# Side-chain changes in a minibinder designed against FliE

The target was the flagellar hook-basal body complex protein FliE from Oscillospiraceae.

Target sequence: MLWPSQLTSGVSGEKSSSEQPTMFSDIFNSLIDNVQETDAVKTEKQYLLATGQLDNPAEWSIAAYKYQVATSLLVQVRDRALDAYSELSRMSI

Starting binder sequence: SKEEKEFYRKELRELFPRERKQLEDLIEFAEMAGDEEGAAASKRALENLDAKAKAFEEQVKRDEAAQ

In silico complex, binder last:
């Protein structure tokens, strides 16, 4: 995958309705990647803590916090998608 | 606009189960840590997620019936 598209279209250009939903998809994919990354770190620190191998327990708390923040951001994006869907549905009602 | 509604509908149906798994992981993480407040907060968020998912599916049913 290139840069989304190679840029121009992306300059935003972007593909309107054809290959769009790029802006939501880009944000969503980035947040999913962040959740996956923070989950991996959290899982590693969790294991080290549970087996007594973690010298600094604060590392586990920081990892848990980052995972929680990543999850919270995804929730916010989901709420925005719900708002958009409700607005589109209002046009039908 | 109908295409936009279908796009959001598909994306939301994928997001709800992913978010549910994430919240379940946070509950388990908090319980393992003995953080009862964190576990309770995550369980509350999971209840809120379920309520929003239910409202969303009801909205979808209304939209499909109106078409």
């Amino acid at each position: 995958m290139l840069w989304p598209s190679q840029l121009t279209s992306g300059v935003s250009g972007e593909k309107s309705s054809s290959e769009q939903p790029t802006m939501f998809s880009d944000i969503f994919n980035s947040l999913i990647d962040n959740v996956q990354e923070t989950d991996a770190v959290k899982t590693e620190k969790q294991y080290l803590l549970a087996t007594g191998q973690l010298d600094n327990p604060a590392e586990w708390s920081i990892a848990a916090y980052k995972y929680q923040v990543a999850t919270s951001l995804l929730v916010q994006v989901r709420d925005r998608a719900l708002d958009a869907y409700s607005e589109l549905s209002r046009m039908s009602i | 606009s109908k295409e936009e509604k279908e796009f959001y509908r598909k994306e939301l149906r994928e997001l709800f189960p992913r978010e549910r798994k994430q919240l379940e992981d946070l509950i388990e993480f908090a319980e393992m840590a003995g953080d009862e407040e964190g576990a309770a907060a995550s369980k509350r968020a999971l209840e809120n997620l379920d309520a929003k998912a239910k409202a969303f599916e009801e909205q979808v049913k209304r939209d499909e019936a109106a078409q």

All structures described here were predicted, and every binding outcome was computed from them rather than measured.

## The binding face of helix 1

The first step combined F16->Y, Q22->T and F29->M in binder helix 1 with D63->H in helix 2. On the target, F16 had packed against R78 and L82, Q22 against V35, and F29 against K42, W60 and A64, while D63 had hydrogen-bonded to Y85 and S89. The predicted interface after these mutations was far less stable, and the starting design remained the running best. The variant could not be placed reliably on the target, and no single mutation could be blamed.

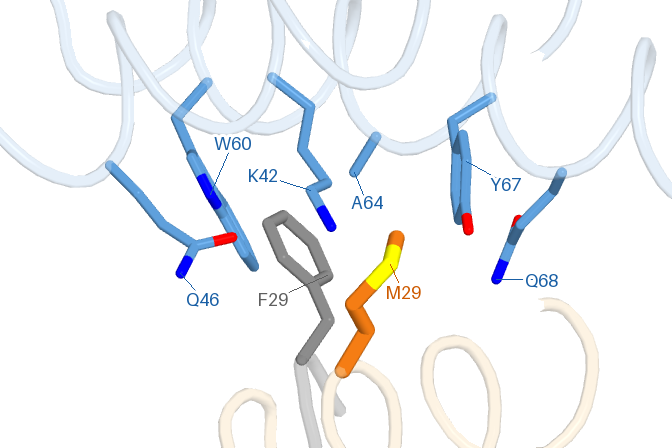
F29->M near target K42, W60 and A64, with the old side chain in gray, the new one in orange and target residues in blue. The close-ups each come from a single predicted structure, whose polar contacts are dashed; some don't hold up in repeat predictions, and the text doesn't count them.

The second step, Q22->N, shortened the binder glutamine that lay against target V35. With this mutation, predicted binding went down sharply. No dependable binding mode emerged. Asparagine holds its polar amide close to the backbone and favors helices less than glutamine does, which may have made it a poor neighbor for a nonpolar valine.

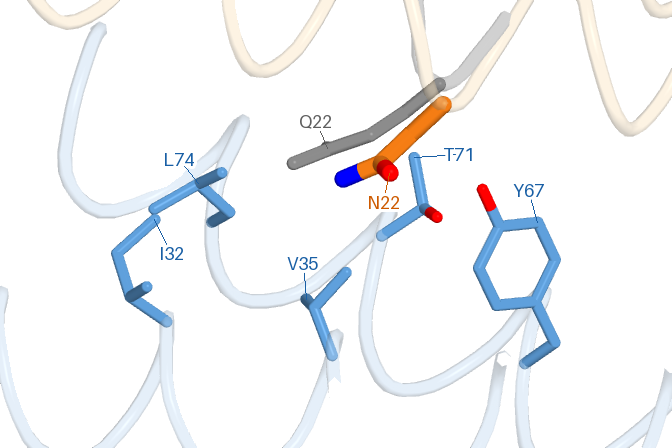
Q22->N, with the variant laid onto the earlier pose, near target I32, V35 and Y67.

E4->K reversed a charge near the binder's N terminus, where the glutamate had rested on target L88. The mutation appeared to improve predicted binding and entered the running best. Lysine kept the same contact with L88, so the contacts alone did not explain the gain.

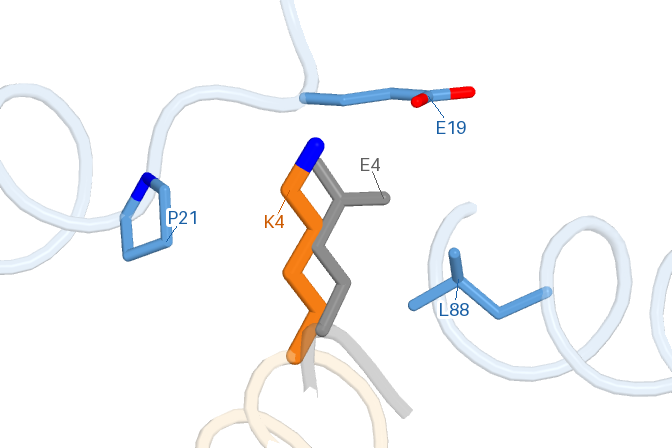
E4->K beside target E19, P21 and L88.

Next, L12->Y replaced a helix 1 leucine seated against target A81 and L82. Recognition of the target was predicted to deteriorate greatly. The variant had no trustworthy pose, but a reasonable inference was that the large, hydroxyl-bearing ring fitted poorly in a site suited to a compact nonpolar side chain.

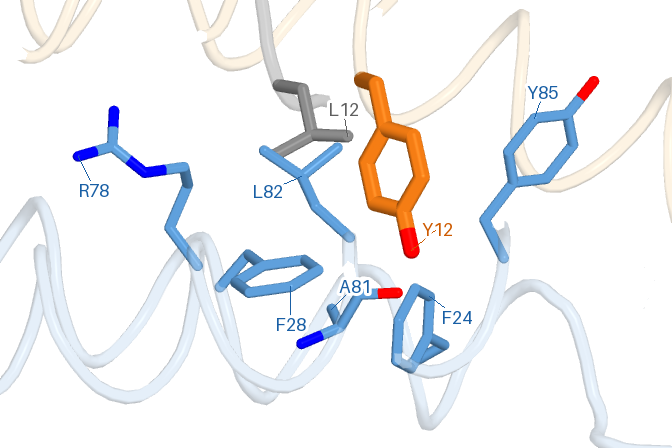
L12->Y among target R78, A81, L82 and Y85.

E19->D removed a methylene from the binder glutamate that packed against target L74 and V75 and formed a salt bridge with R78. The modelled interface was much less stable, and the binder's placement became uncertain. Keeping the charge was evidently not enough, perhaps because aspartate offered less nonpolar surface and held its carboxylate nearer the hydrophobic residues.

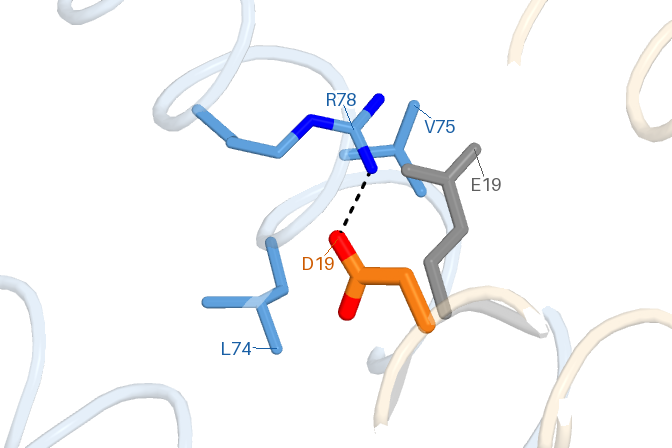
Binder E19->D facing target L74, V75 and R78.

## Helix 2 and the N-terminal turns of helix 1

S42->N altered a serine in binder helix 2 that had made no persistent contact with the target. Predicted binding went up substantially, and the mutation joined E4->K in the running best. The asparagine hydrogen-bonded to target Q68, while binder L12 gained packing against target R78 and binder A33 against target W60. The longer side chain may have reached across a gap that serine could not span and helped the whole binder settle.

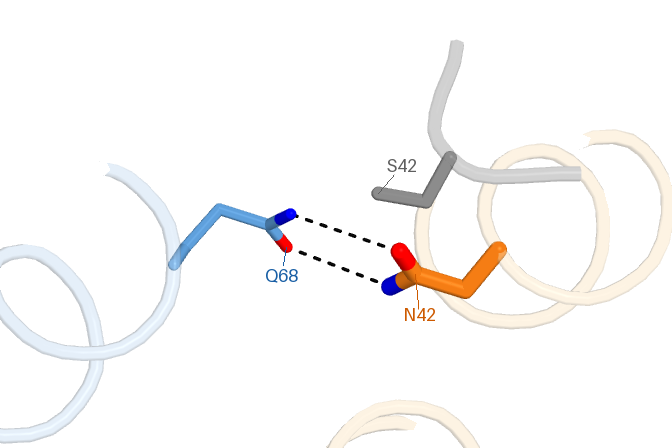
S42->N next to target Q68.

L12->D put an acid in place of the binder leucine, now surrounded by target R78, A81, L82 and Y85. This appeared to impair predicted binding severely, leaving no reliable pose. Despite the nearby arginine, the site was largely nonpolar, and aspartate probably both sacrificed packing and incurred the cost of removing a charge from water.

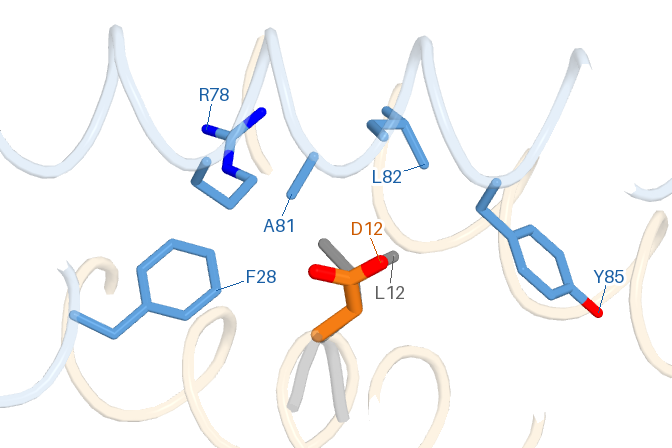
L12->D, with the variant superposed on the earlier pose, among target R78, A81, L82 and Y85.

E11->K reversed the charge of a helix 1 residue lying against target F28. Recognition was predicted to continue essentially unaltered, and the running best kept E11. Lysine still packed against F28, suggesting that the aliphatic stem mattered more than the charged tip. Binder E19 lost its packing against target R78, and binder N42 its hydrogen bond to target Q68, so that bond was unlikely to be the whole explanation for the benefit of N42.

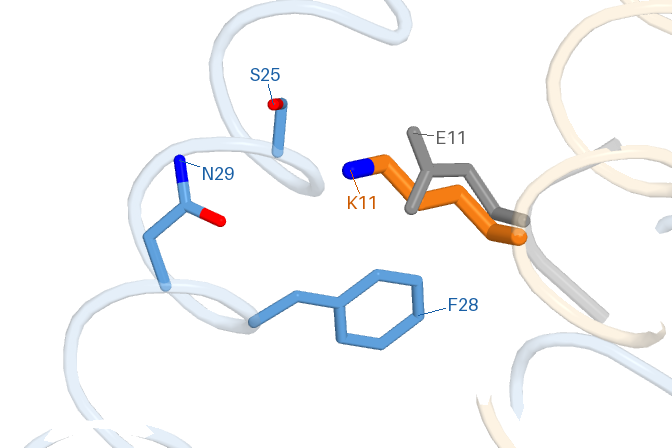
E11->K near target S25, F28 and N29.

F7->L removed a helix 1 aromatic ring that had covered target P21, F24 and S25. The interface afterwards was plausibly less stable, according to the prediction. Leucine only grazed S25, and binder L12 lost contact with target Y85. The smaller side chain probably could not span the same patch in this pose.

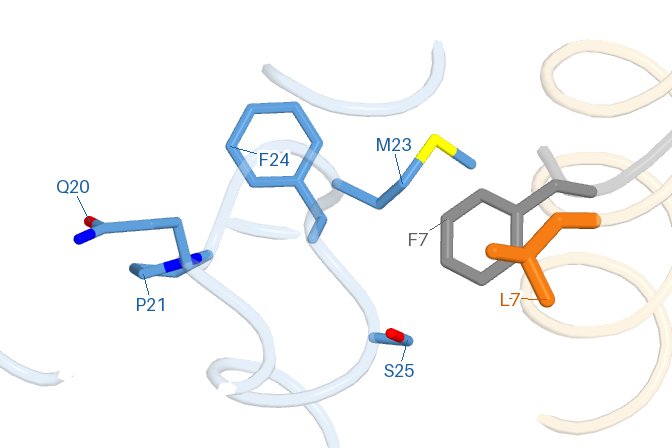
F7->L beside target P21, F24 and S25.

E11->D shortened the binder glutamate resting on target F28. Predicted binding went down. Aspartate kept the F28 contact, and salt bridges formed from binder K21 and D25 to target D39 and K42, respectively. However, binder F7 lost target S25, and binder L12 lost target R78 and Y85. Since lysine had been tolerated, aspartate's shorter stem or weaker helix preference may have disturbed the neighboring packing.

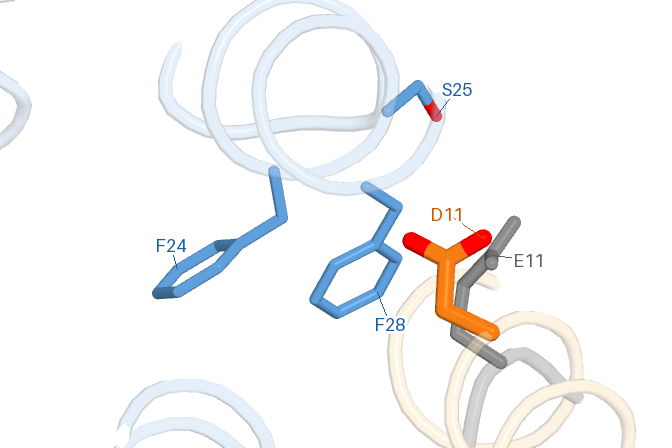
E11->D near target F24, S25 and F28.

## The middle of helix 1

The next step combined K10->R, L15->I, Q22->M and F29->H, all in binder helix 1. K10 had had no lasting target contact, and L15 had packed against target F28, L74 and R78. Q22 had touched target V35 and Y67 and hydrogen-bonded to T71, while F29 had lain against target K42 and W60. Together the mutations appeared to improve predicted binding, and all four were carried forward.

The binder shifted on the target. R10 remained uninvolved, I15 met target F24 and F28, and M22 settled against target I32, V35 and L74. H29 hydrogen-bonded to target D39 and touched T43. Among other rearrangements, binder R18 gained a hydrogen bond to target N29, and binder E19 reached target F28. Methionine suited its nonpolar surroundings and histidine its polar ones, but their contributions could not be separated from the rest.

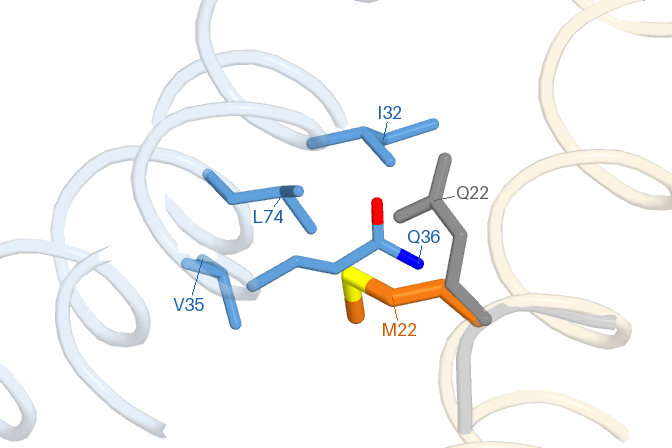
Q22->M, with the old binder laid onto the new pose, near target I32, V35, Q36 and L74.

M22->T placed a short, branched residue where the binder methionine had contacted target I32, V35 and L74. Recognition was expected to continue much as before, and M22 stayed. Threonine retained only I32, but binder R18 also reached that residue, and target R78 gained packing from binder F16 and a hydrogen bond from binder N48. These adjustments may have offset the lost contacts.

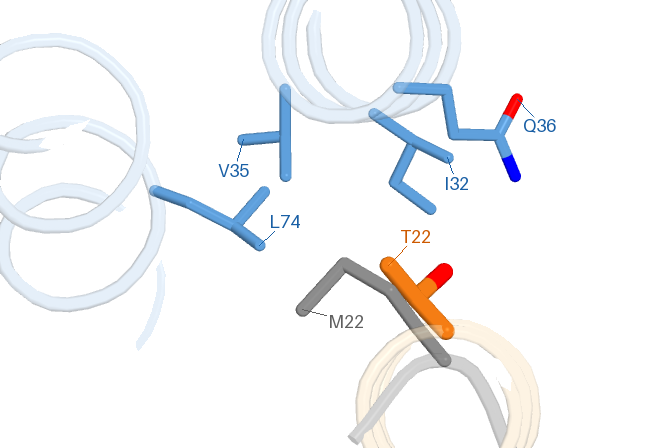
M22->T beside target I32, V35 and L74.

E19->R replaced the binder glutamate that packed against target F28 and L74 and paired with R78. The predicted interface was far less stable. Arginine preserved the F28 and L74 packing but brought a positive charge close to R78, making repulsion the likely cause. Binder L26 also lost target V35, and binder Q59 lost target S89.

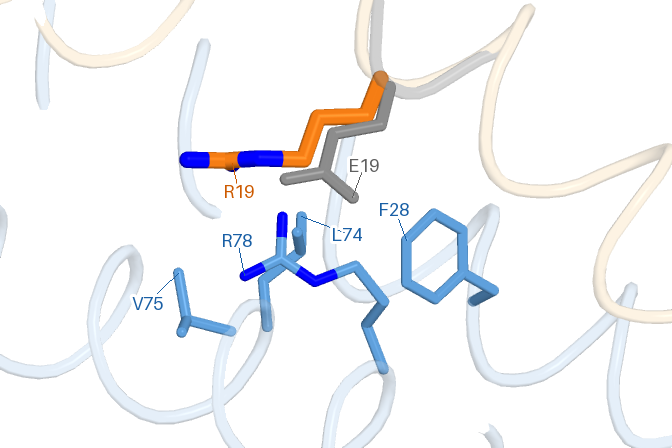
Binder E19->R facing target F28, L74 and R78.

E19->I exchanged the same glutamate, with its nonpolar contacts and salt bridge to target R78, for an uncharged residue. Predicted binding stayed about where it was, and the running best retained E19. Isoleucine packed against target F28, L74 and R78, binder Y8 and L12 gained target F24, and binder N48 hydrogen-bonded to R78. The salt bridge therefore seemed replaceable by hydrophobic packing, provided that no like charge was introduced.

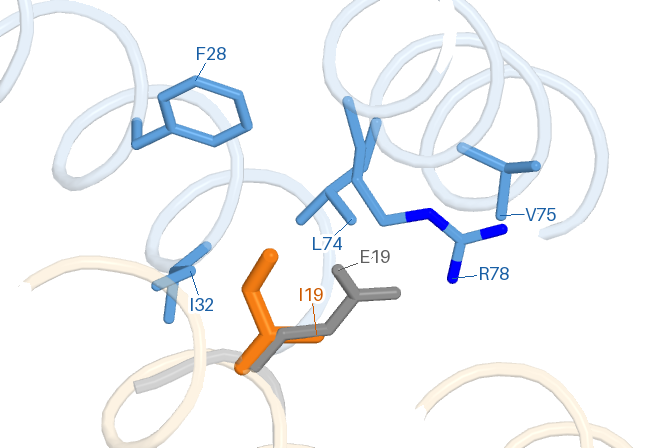
Binder E19->I among target F28, I32, L74 and R78.

M22->F introduced a ring where the binder methionine lay against target I32, V35 and L74. It appeared to have no appreciable effect on predicted binding and was not retained. Phenylalanine kept I32 and V35 and traded L74 for Q36, while binder R18 gained target I32 and binder L26 lost target V35. In this pose, the site seemed to accept side chains of quite different sizes that offered some nonpolar surface.

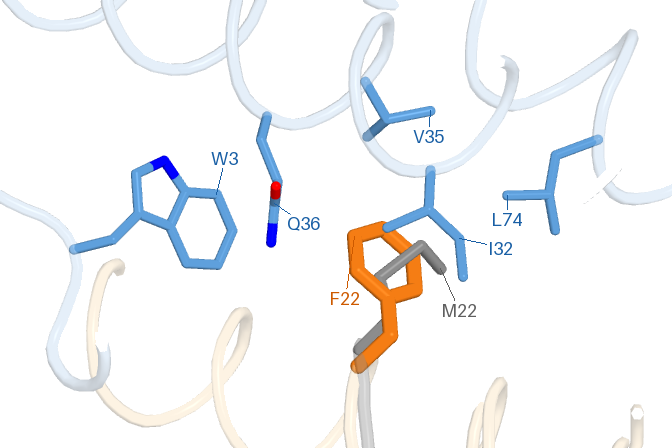
M22->F, with the old binder superposed on the new pose, near target I32, V35 and Q36.

## The surface around target Y85

R9->Q neutralized a helix 1 arginine that had both packed against and hydrogen-bonded to target Y85. Recognition was predicted to improve, and the variant became the running best. Glutamine kept the packing without the hydrogen bond. No new contact accounted for the gain, although a smaller, neutral residue may have been easier to accommodate beside the ring.

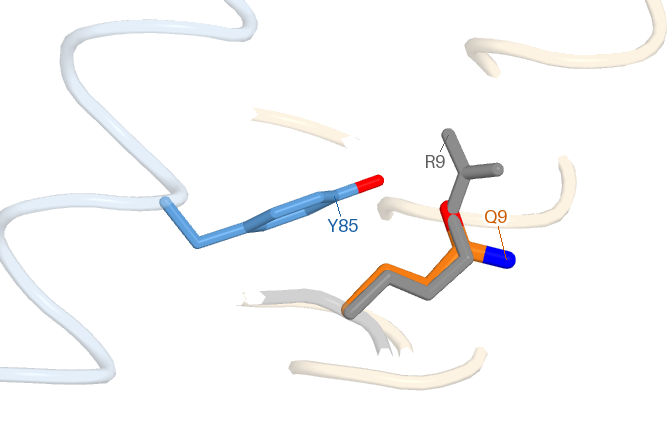
R9->Q next to target Y85.

I15->M in helix 1 was then combined with N42->Y, Q59->D and D63->S in helix 2. Binder I15 had packed against target F24 and F28, and N42 by now only brushed target Y67. Binder Q59 and D63 had engaged target Y85 and S89, through packing and hydrogen bonds respectively. The modelled interface was far less stable.

M15 added target R78 to its contacts, and Y42 packed against and hydrogen-bonded to target Y67. In contrast, D59 and S63 made only marginal contact, and binder loop residue D35 lost its salt bridge to target K42. A loosened hold on Y85 and S89 was a plausible cause, though no mutation was tested alone.

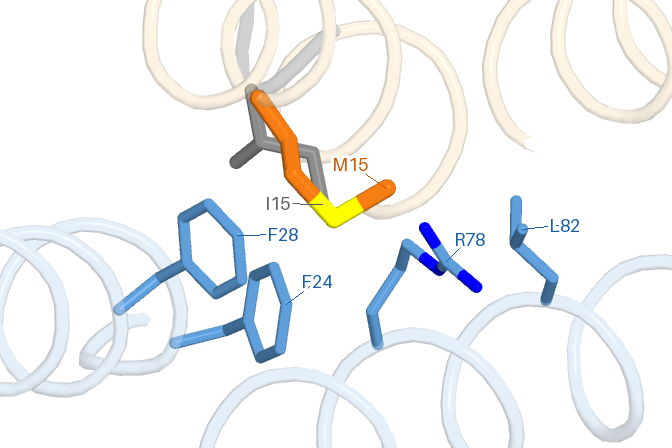
I15->M among target F24, F28, R78 and L82.

Another step joined F7->D, R18->H and D25->P in helix 1 with Q59->I in helix 2. Binder F7 and D25 had only skimmed target F24 and Q36, respectively. R18 had hydrogen-bonded to target N29, and Q59 had lain against target Y85 and S89. With these mutations, predicted binding went down.

Neither D7 nor P25 held a steady contact, H18 packed against target I32, and I59 met target Y85 and S86. Despite some gains elsewhere, binder F16, E19 and L26 lost packing against target L82, F28 and V35, respectively. Proline may have distorted the helix, but its effect could not be distinguished from those of the other mutations.

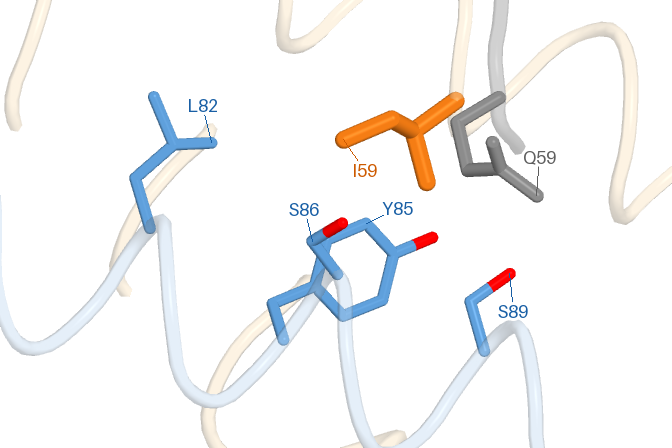
Q59->I near target L82, Y85, S86 and S89.

L12->Y was tried again in the current running best, where the leucine contacted target A81, L82 and Y85. Recognition was predicted to deteriorate markedly. Tyrosine kept those contacts and hydrogen-bonded to the backbone of A81, but binder Y8 lost its packing against A81, as did binder K52 against target D79. The larger ring probably displaced neighboring packing at a cost that the added bond could not repay.

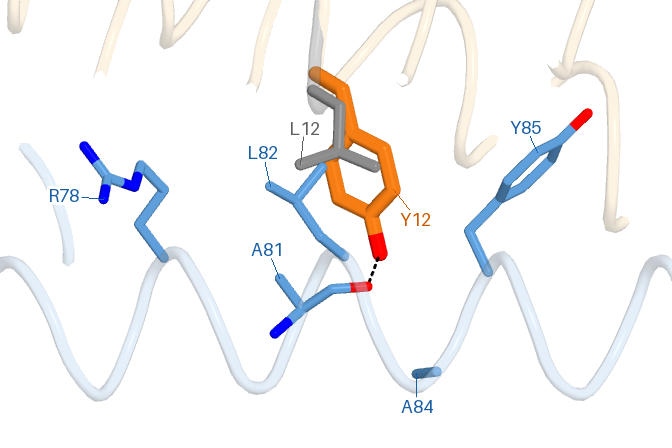
L12->Y beside target A81, L82, A84 and Y85.

## The interface as a whole

The best design overall was the one obtained with R9->Q, which also carried E4->K, K10->R, L15->I, Q22->M, F29->H and S42->N. It was predicted to bind far better than the starting design, and its interface was modelled with confidence.

Final binder sequence: SKEKKEFYQRELREIFPRERKMLEDLIEHAEMAGDEEGAAANKRALENLDAKAKAFEEQVKRDEAAQ

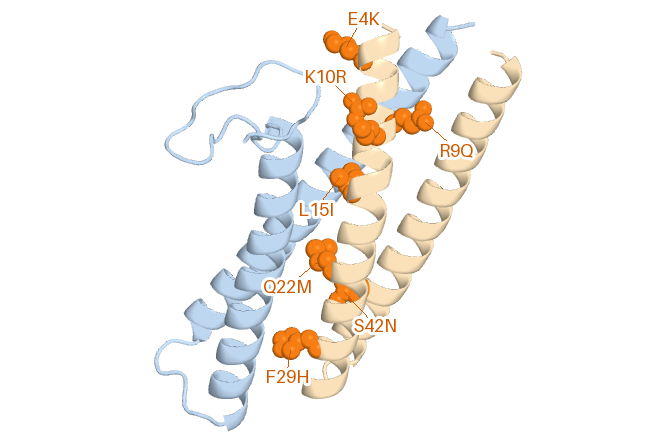
The whole final complex, with the target in pale blue, the binder in pale orange and side chains that differ from the start as orange spheres.

The predictions favored a binder that laid a largely nonpolar helical face across target A81, L82, Y85 and L88, with binder Y8, L12 and F16 at its center. Position 12 called for a compact hydrophobic residue, with leucine far ahead of tyrosine or aspartate. Nearby, lysine was preferred to glutamate at position 4, and glutamine to arginine at position 9. Helix 2 completed this patch with F56, Q59 and V60 against target Y85, D63 hydrogen-bonded to target Y85 and S89, and K52 paired with target D79, although none of these was varied alone.

Further along, binder I15 and M22 covered the nonpolar surface of target F24, F28, I32, V35 and L74, and position 22 also accepted threonine or phenylalanine in the final pose. Position 19 was served about equally by glutamate, which paired with target R78, and isoleucine, which packed against it. Binder H29 and D35 supplied polar partners for target D39 and K42. Before the pose shifted, the predictions also favored asparagine over serine at position 42, phenylalanine over leucine at position 7, and a long side chain of either charge at position 11.

The predictions argued against extra bulk or an acid at binder position 12, a positive charge at position 19, and probably short side chains at positions 59 and 63 or proline within helix 1. They also disfavored seemingly conservative shortening on the binding face: E11->D, E19->D and Q22->N each preserved a functional group, yet each weakened predicted binding.